Student: The target is the protein with UniProt accession O27280: MDSMNVPEVLEIKRIVEESESVKTFIFSWDFRREVRPGQFVMVWDFRDEKPMSVSLIDPVRSEIGISIRRVGEFTDRVHGLSEGDLLGIRGPYGRGFELMGRDILLVGGGIGMAPLAALADEATARGMRVDALVAARTADELLFLDRLEAAGVNISTCTDDGSCGFKGFAHERLLTLEENHDMAAVCGPEPMMFQVMRILDERDVPAQLSLERYMKCAVGICGQCCLDDTGFRVCAEGPVFWSQELSRVREFGRYRRDPAGRRVPW

The starting design is an antibody Fv: VH: QVQLVQSGAEVKKPGSSVKVSCKASGGTFRSYAISWVRQAPGQGLEWMGRIIPRFGRANYAQKFQGRVTITADKSTSTAYMELSSLRSEDTAVYYCARENQYEGHFDPWGQGTAVTVSS VL: DIQMTQSPSSLSASVGDRVTITCRASQSISSYLSWYQQKPGKAPKLLIYAASSLQSGVPSRFSGSGSGTDFTLTITSLQPEDFATYYCQQSDDTPRTFGQGTKVEIK

Predicted structure:
């Protein structure tokens, strides 16, 4: 347990190319350290360390998968690695998703589908009916469709450019869906999550949303991941929050903070 | 439901080439890998290689390296396997199949294309 | 390459029998193993993936077990439509490799 705070150096067992910009890195994992969908790990490339969502949790094979989008210098270096190369991993950290009821709706935008893919596997293994709304800018950026289909998930897609499925934003597609669900889980760009949360609140659907904030320690000490208004630490009290918890946070969906703490618009 | 429909049977002479097509319908063609597996008369199944159409990247079994070319045309949702320098031992039924990216199993399979190599 | 060895090569059985087919890998493949049924002139059909997961639409009389190097396909009450050849396949590494097949014949 105390070793959670020190990176364990692990060999990349397998790499799955999810898109031109997203790869899933699979590692052997000792499940005495439990991992829940919605928790995150800190990935260390021996120079820098960044939080990444766990997208595959397979206790039977003793494997986890971590999906990483190429967006900058750190992720470019990690994407350049091969099977057999080493990465440091510490965690897991944070509060994961809680499942309830029989019918769940997943709403994922871009890489936000990663923790939801892990949740879908757990939900289907419990016998729940799983509907997923998978959103991206283009068809080539839609993630995990093959995996979700194989798990028995009912998939709806939307793309900003209309190249696959509904043309438009996830919340616009959601307005055209008439099914009631026992709960929802939402992860993606914060403006999308805000709009989706409002619709789900109006429908009286319990919702959990996964947030991203700047992190250094990942254990709640440095305060870099705090939300305005409440002081919630995303790494400790989140990253998964109930919609009721977020309704008190004016920051959510409206602005963000850069690494220097300055407010910038979304 | 994804379905794979292959081109018809072919009779070829030694030294020539054959190109077998595999047209996908249902699901997103770009979302999965297409593998090619052959079966000689009375024999087992032999994996030849695969393509991931989203990336246009193909991988081949070492036995076929240099003789097989696997391609995909995303606009027609069709994968192709071309085998060159045909020999009599290349007489087989050639299957395409969707390969699961995580598990590596094959489902569904095409109906198969019989290729006979004789002089 | 990972070699897959099936046993037996063939067997004769009656409707209603329990049938067991084994598959051994030349090295550990964890649970990256699938089972297929093939009837003459037809493409193989997926029965079991991930060693023990039943494919949608496959009757529950089919089951798979094992991990590491040793795997088993079981048919608990053989039906007339089950007379076929069965193949295992590993997906732990490339090239993907198959067992040599087990022919199940009517007695």
């Amino acid at each position: 347990m105390d070793s959670m705070n020190v990176p364990e150096v692990l060999e990349i067992k397998r790499i799955v190319e999810e898109s031109e910009s997203v790869k899933t890195f699979i590692f052997s994992w000792d499940f005495r350290r439990e991992v829940r969908p919605g928790q995150f790990v800190m990935v260390w490339d021996f120079r820098d360390e960044k939080p990444m969502s766990v997208s595959l949790i397979d206790p039977v094979r003793s494997e986890i998968g971590i999906s990483i989008r190429r967006v900058g210098e750190f992720t470019d270096r990690v994407h350049g690695l091969s099977e057999g190369d080493l990465l440091g991993i510490r965690g897991p950290y944070g509060r994961g998703f809680e499942l309830m009821g029989r019918d769940i709706l997943l709403v994922g935008g871009g890489i936000g589908m990663a923790p939801l893919a892990a949740l879908a596997d757990e939900a289907t293994a419990r016998g729940m009916r799983v509907d997923a709304l998978v959103a991206a800018r283009t068809a080539d950026e839609l993630l995990f469709l093959d995996r979700l289909e194989a798990a028995g998930v009912n998939i709806s897609t939307c793309t900003d450019d209309g190249s696959c499925g509904f043309k438009g934003f996830a919340h616009e597609r959601l307005l055209t869906l008439e099914e009631n669900h026992d709960m929802a889980a939402v992860c993606g760009p914060e403006p999308m999550m805000f709009q989706v949360m409002r619709i789900l609140d109006e429908r009286d659907v319990p919702a959990q949303l996964s947030l991203e904030r700047y992190m250094k320690c990942a254990v709640g000490i440095c305060g870099q991941c705090c939300l305005d208004d409440t002081g919630f630490r995303v790494c400790a009290e989140g990253p998964v929050f109930w919609s009721q918890e977020l309704s008190r946070v004016r920051e959510f969906g409206r602005y963000r903070r850069d690494p220097a703490g300055r407010r910038v618009p979304w | 439901q994804v379905q794979l429909v292959q081109s018809g049977a072919e009779v070829k002479k030694p030294g020539s080439s054959v190109k077998v097509s595999c047209k996908a319908s249902g699901g997103t063609f770009r979302s999965y890998a297409i593998s090619w597996v052959r079966q000689a008369p009375g024999q087992g199944l032999e994996w030849m290689g695969r393509i991931i159409p989203r990336f246009g990247r193909a991988n081949y079994a070492q036995k076929f390296q240099g003789r097989v070319t696997i391609t995909a045309d995303k606009s027609t949702s069709t994968a192709y396997m071309e085998l060159s320098s045909l020999r009599s031992e290349d007489t087989a039924v050639y299957y395409c199949a969707r390969e699961n990216q995580y598990e590596g199993h094959f489902d569904p399979w095409g109906q198969g294309t019989a290729v006979t190599v004789s002089s | 390459d990972i070699q897959m060895t099936q046993s037996p090569s063939s067997l004769s059985a009656s409707v209603g029998d329990r049938v067991t087919i084994t598959c051994r890998a030349s090295q550990s493949i964890s649970s990256y193993l699938s089972w297929y049924q093939q009837k003459p002139g037809k493409a193989p059909k997926l029965l079991i993936y991930a060693a023990s997961s039943l494919q949608s639409g496959v009757p529950s009389r089919f089951s798979g077990s094992g991990s590491g190097t040793d795997f088993t396909l079981t048919i608990t009450s053989l039906q007339p439509e089950d007379f076929a050849t069965y193949y295992c396949q590993q997906s732990d590494d490339t090239p993907r490799t198959f067992g040599q097949g087990t022919k199940v014949e009517i007695k």

Where do they meet?

Tutor: The target offers strand residues, including Arg14, Val16, Glu17 and Glu63, a loop carrying Arg61, and an acidic helical patch with Asp140, Asp146 and Glu149. Binder residues are marked VH or VL, and the rest are the target's. Numbering is sequential along each chain. All structures and outcomes here are computed, not measured.

Student: What happens with VH Tyr102Glu and VL Tyr32Glu?

Tutor: VH Tyr102, in CDR-H3, rests against Val16, Ile26, Leu56 and Arg147 and hydrogen-bonds to Glu18. VL Tyr32, in CDR-L1, contacts Arg14, Arg61 and Glu63. This candidate ranks worse than the start and is dropped. It cannot be placed reliably, so its contacts are unknown, but glutamates probably replace these broad rings poorly.

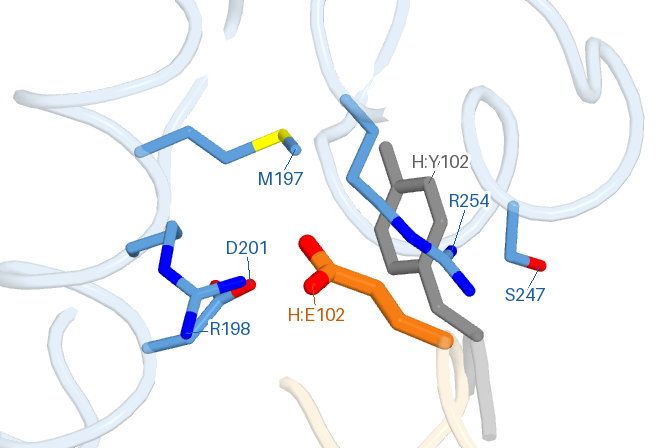
VH Tyr102Glu is shown near target Met197, Arg198 and Arg254 (blue), with the old binder overlaid on the new pose, the old side chain gray and the new orange. The close-ups each come from a single predicted structure, whose polar contacts are dashed; some don't hold up in repeat predictions, and the text doesn't count them.

Student: And VL Ser30Gln, Ser31Met and Tyr32Trp?

Tutor: Beside that CDR-L1 tyrosine, VL Ser30 grazes Arg61 and VL Ser31 hydrogen-bonds to it. The candidate underperforms in silico, so the start stays. The pose is again uncertain; the larger side chains together may crowd the loop.

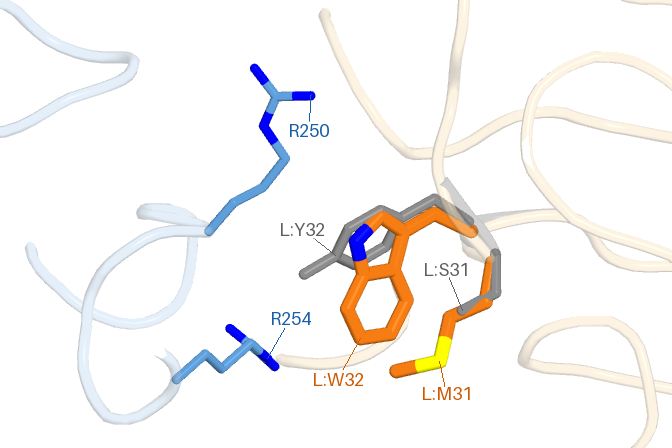
VL Tyr32Trp and Ser31Met appear near target Arg250 and Arg254, with the old binder overlaid on the new pose.

Student: What about VH Ala33Gly, Glu99Asp and Asn100His?

Tutor: VH Ala33 in CDR-H1 and VH Glu99 in CDR-H3 have no lasting target contact, while VH Asn100 brushes Ala150. This candidate ranks far better and becomes the best design so far. Of the new residues, only VH His100 reaches the target, skimming Asp146 and Ala150, but VH Gln101 gains a hydrogen bond to the Glu17 backbone. The swaps may help CDR-H3 settle, though none can be credited alone.

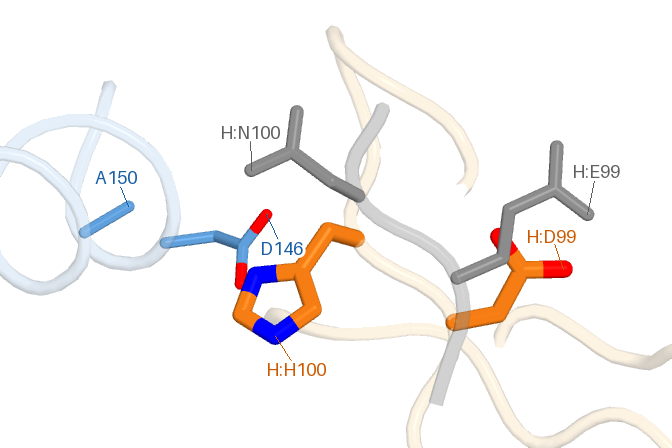
VH Asn100His and Glu99Asp are shown with target Asp146 and Ala150.

Student: How do VH His100Asp and VL Ser31Tyr fare?

Tutor: They replace that lightly touching histidine and the serine bonded to Arg61. The pair outperforms the best design so far in silico, and both carry forward. VL Tyr31 lies against Val60 and Arg61, while VH Asp100 has no stable partner. The pose shifts: VH Arg30 trades its Asp140 salt bridge for bridges to Asp146 and Glu149, and VH Thr28 leaves Leu145. Either the ring's packing or the new charge pairing could be responsible.

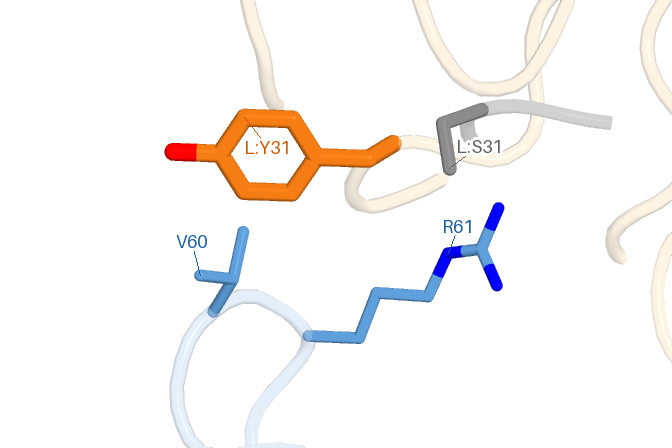
VL Ser31Tyr is shown with target Val60 and Arg61.

Student: What of VL Tyr31Ser with Tyr32His?

Tutor: VL Tyr31 covers Val60 and Arg61, and VL Tyr32 covers Arg14, Arg61 and Glu63. The result is slightly inferior by the score, so both tyrosines stay. VL His32 keeps Arg61 and a hydrogen bond to Glu63 but loses Arg14. VL Ser31 and Ser30 bond to the backbones of Val60 and Arg61 respectively, perhaps offsetting some lost packing.

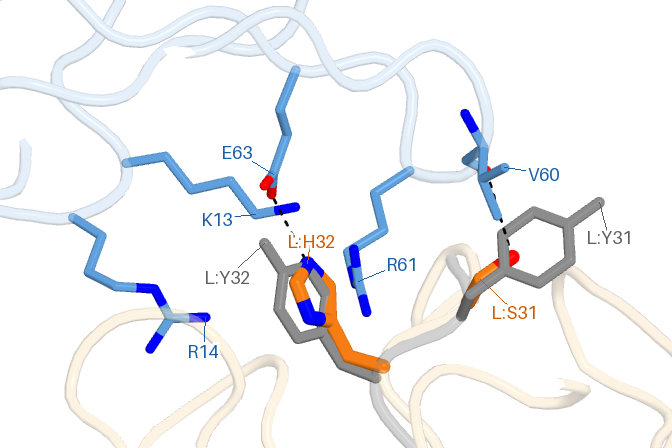
VL Tyr31Ser and Tyr32His appear with target Arg14, Val60, Arg61 and Glu63.

Student: And VH Thr28Ser alone?

Tutor: This CDR-H1 threonine now has no persistent target contact. The swap ranks worse and is discarded. Serine makes none either, but VH Phe55 loses Glu20 and VH Tyr102 loses a backbone hydrogen bond to Arg14, while VH Arg30 gains Leu145. Any cause appears indirect.

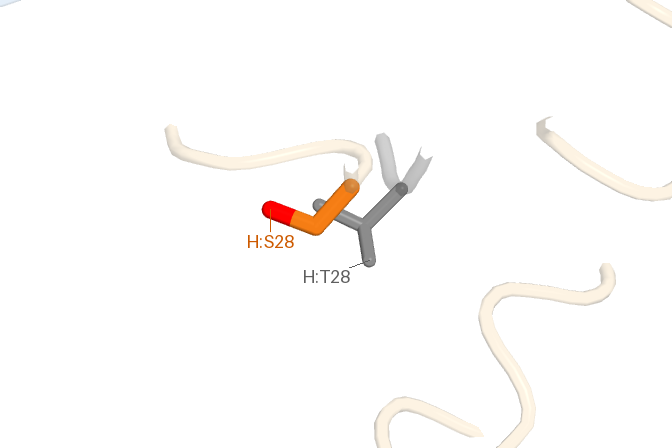
VH Thr28Ser is shown with no target residue near enough to draw.

Student: What does VL Ser30Asn do?

Tutor: The serine only grazes Arg61. This candidate is superior by the score and is kept. Asparagine leans on Arg61 and hydrogen-bonds to its backbone. The longer amide probably reaches the loop more easily, outweighing the loss of the VH Tyr102 backbone bond to Arg14.

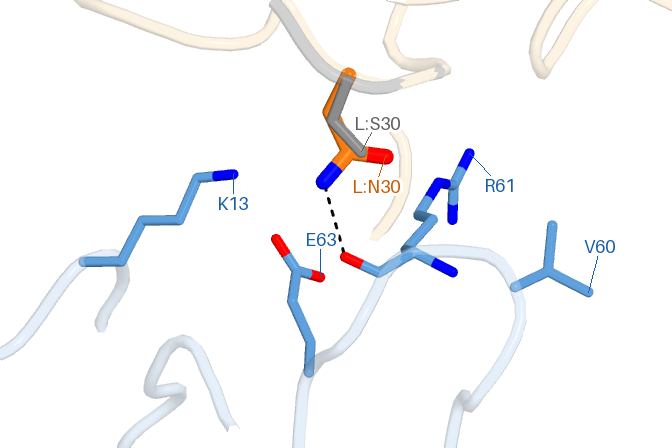
VL Ser30Asn appears with target Lys13, Val60, Arg61 and Glu63.

Student: How about VH Ser31Thr?

Tutor: This CDR-H1 serine hydrogen-bonds to Asp146 through both backbone and side chain. The candidate ranks about level, so serine stays. Threonine makes the same bonds, suggesting that its extra methyl adds little.

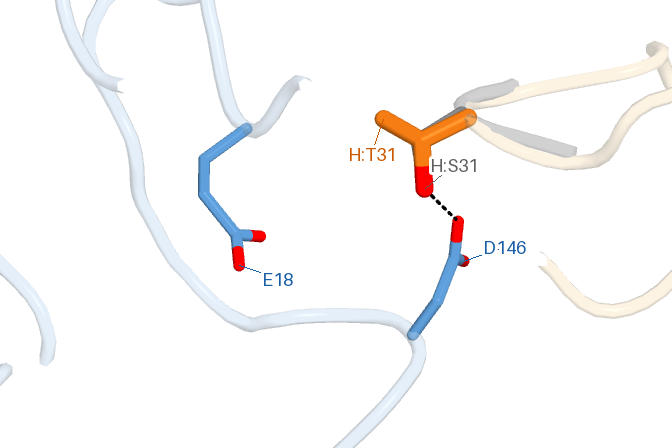
VH Ser31Thr is shown with target Glu18 and Asp146.

Student: And VH Asp100Ala with VL Asn30Ser and Tyr31Ser?

Tutor: VH Asp100 has no regular partner, whereas VL Asn30 and Tyr31 hold the Arg61 loop. The combination underperforms in silico and is set aside. VH Ala100 also lacks a partner, VL Ser30 hardly reaches Arg61, and VL Ser31 hydrogen-bonds to it. Lost CDR-L1 packing is a plausible cause, although the VH swap may contribute.

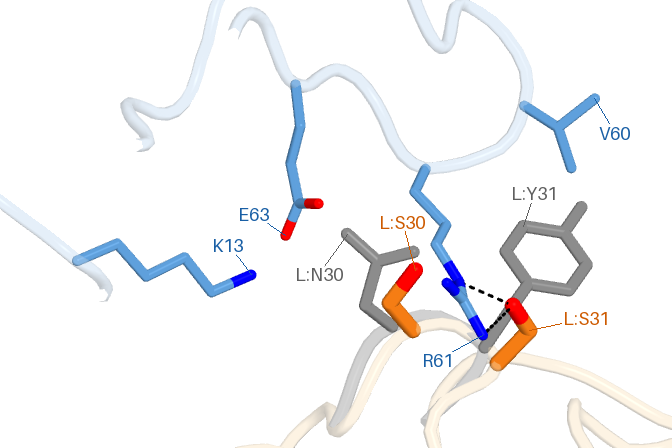
VL Asn30Ser and Tyr31Ser appear with target Lys13, Val60, Arg61 and Glu63.

Student: What if VL Asn30Ser and Tyr31Ser come with VH Arg57Tyr?

Tutor: Besides the residues holding the Arg61 loop, that replaces a CDR-H2 arginine salt-bridged to Glu17. It ranks far worse, and nothing is kept. The VL serines behave as before, VH Tyr57 finds no firm contact, VH Arg30 loses Glu149, and VH Ser31 loses its bonds to Asp146. The larger drop suggests that the Glu17 charge pair matters, though it is not tested alone.

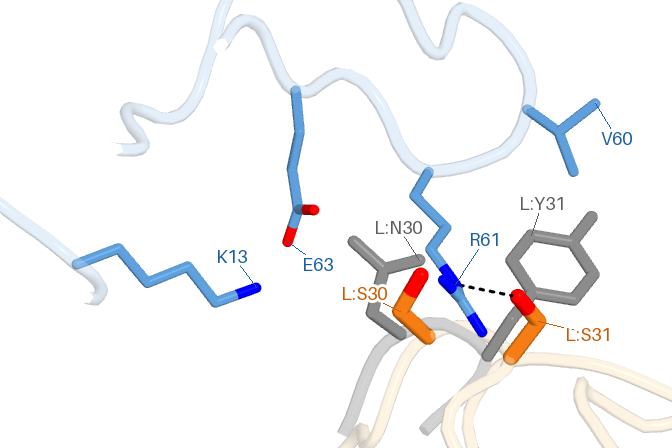
VL Asn30Ser and Tyr31Ser are drawn beside target Val60 and Arg61.

Student: What about VH Ser31Thr with Asn59Arg?

Tutor: VH Ser31 bonds to Asp146, and VH Asn59, in CDR-H2, has no consistent partner. The ranking is essentially unchanged, so neither swap is kept. VH Thr31 preserves the bonds and VH Arg59 forms a salt bridge with Glu83, while VH Tyr102 loses Leu56. The gains and losses may cancel.

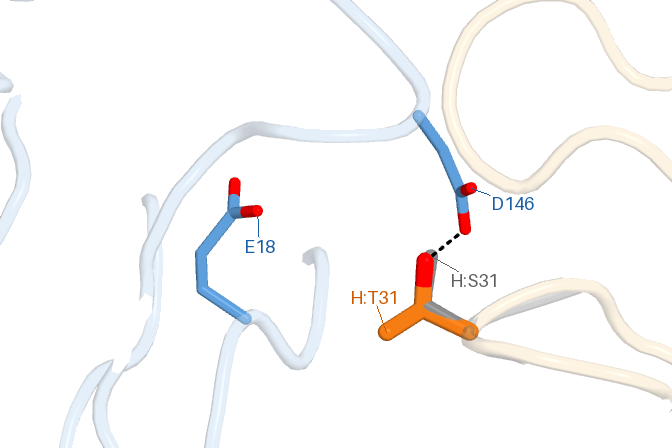
VH Ser31Thr is drawn beside target Glu18 and Asp146.

Student: And VH Arg54Val with VL Asn30Ser and Tyr31Ser?

Tutor: VH Arg54, in CDR-H2, hydrogen-bonds to the Asp140 backbone, and the VL pair again starts on the Arg61 loop. By the score this candidate is far inferior, and it is dropped. The serines again give up packing, VH Val54 makes no lasting contact, and VH Arg30 loses Asp146 and Glu149. Valine is short and its side chain cannot donate hydrogen bonds, so it may loosen the modelled hold on the acidic patch, adding to the VL losses.

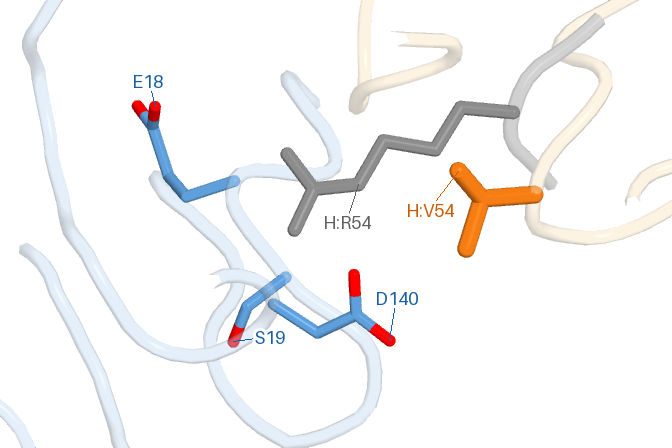
VH Arg54Val is shown with target Glu18, Ser19 and Asp140.

Student: What happens with VH Phe55Thr?

Tutor: This CDR-H2 phenylalanine lies across Glu17, Ser19 and Glu20. The swap ranks slightly better and carries forward. Threonine hydrogen-bonds to Glu17, VH Arg54 gains Ser19 and a bond to the Glu18 backbone, and framework VH Lys74 forms a salt bridge with Asp140. A small hydroxyl side chain may suit this polar surface and let its neighbours approach.

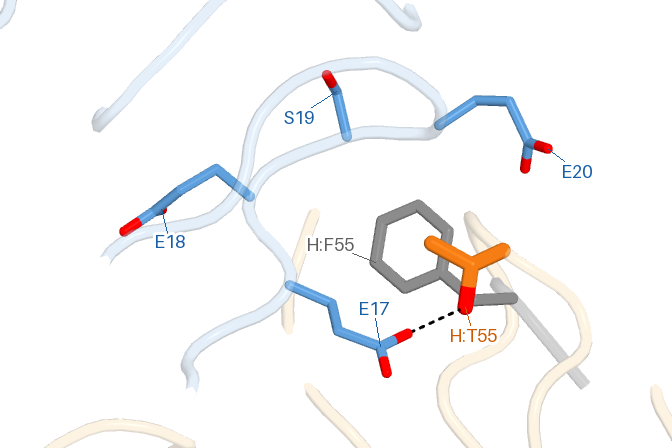
VH Phe55Thr appears with target Glu17, Glu18, Ser19 and Glu20.

Student: How do VH Tyr102Gln and Glu103Asp fare?

Tutor: VH Tyr102 sits among Val16, Glu18, Ile26, Leu56 and Arg147, and VH Glu103 pairs with Arg61. The candidate ranks worse and is dropped. VH Asp103 keeps the salt bridge, but VH Gln102 retains only Leu56, making the missing ring the likelier cause.

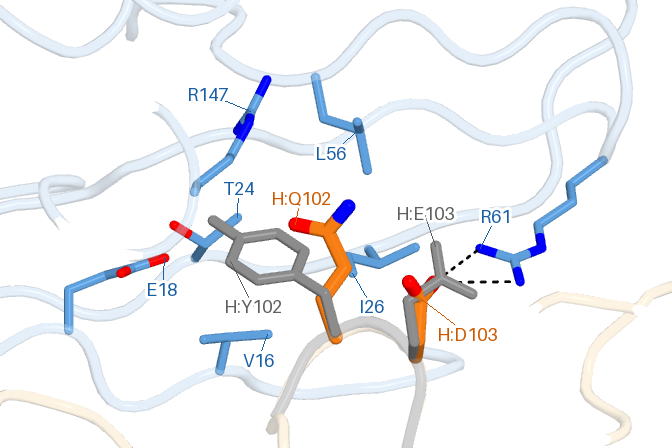
VH Tyr102Gln and Glu103Asp appear with target Val16, Glu18, Ile26, Leu56, Arg61 and Arg147.

Student: Which design is best overall?

Tutor: It carries VH Ala33Gly, Phe55Thr, Glu99Asp and Asn100Asp with VL Ser30Asn and Ser31Tyr. It ranks far better than the start, with a confidently predicted interface: VH: QVQLVQSGAEVKKPGSSVKVSCKASGGTFRSYGISWVRQAPGQGLEWMGRIIPRTGRANYAQKFQGRVTITADKSTSTAYMELSSLRSEDTAVYYCARDDQYEGHFDPWGQGTAVTVSS VL: DIQMTQSPSSLSASVGDRVTITCRASQSINYYLSWYQQKPGKAPKLLIYAASSLQSGVPSRFSGSGSGTDFTLTITSLQPEDFATYYCQQSDDTPRTFGQGTKVEIK

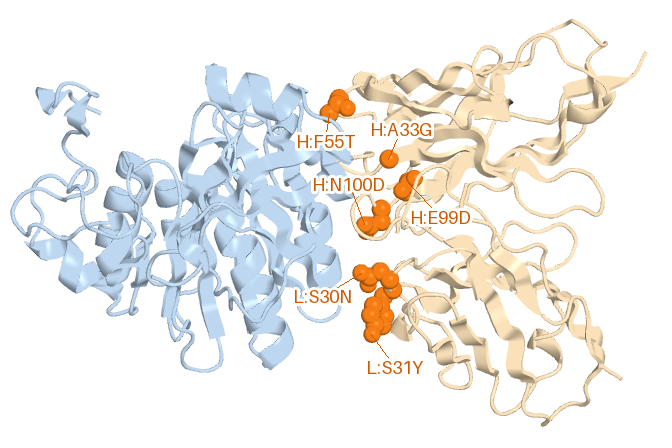
The final complex shows the target in pale blue and the binder in pale orange, with changed side chains as orange spheres.

Student: What does this target want from a binder?

Tutor: The predictions favor tyrosine at VH 102 against Val16, Ile26 and Leu56, and arginines at VH 30, 54 and 57 facing the acidic surfaces. Small hydroxyl side chains suit VH 31 and 55. Around Arg61, the predictions favor VL Asn30, Tyr31 and Tyr32, with an acid at VH 103. VH Gly33, Asp99 and Asp100 belong to favored combinations despite lacking steady contacts. The predictions weigh against trimming VH Thr28 and against the tested combinations that replace interface tyrosines or CDR-H2 arginines, or return VL 30 and 31 to serine.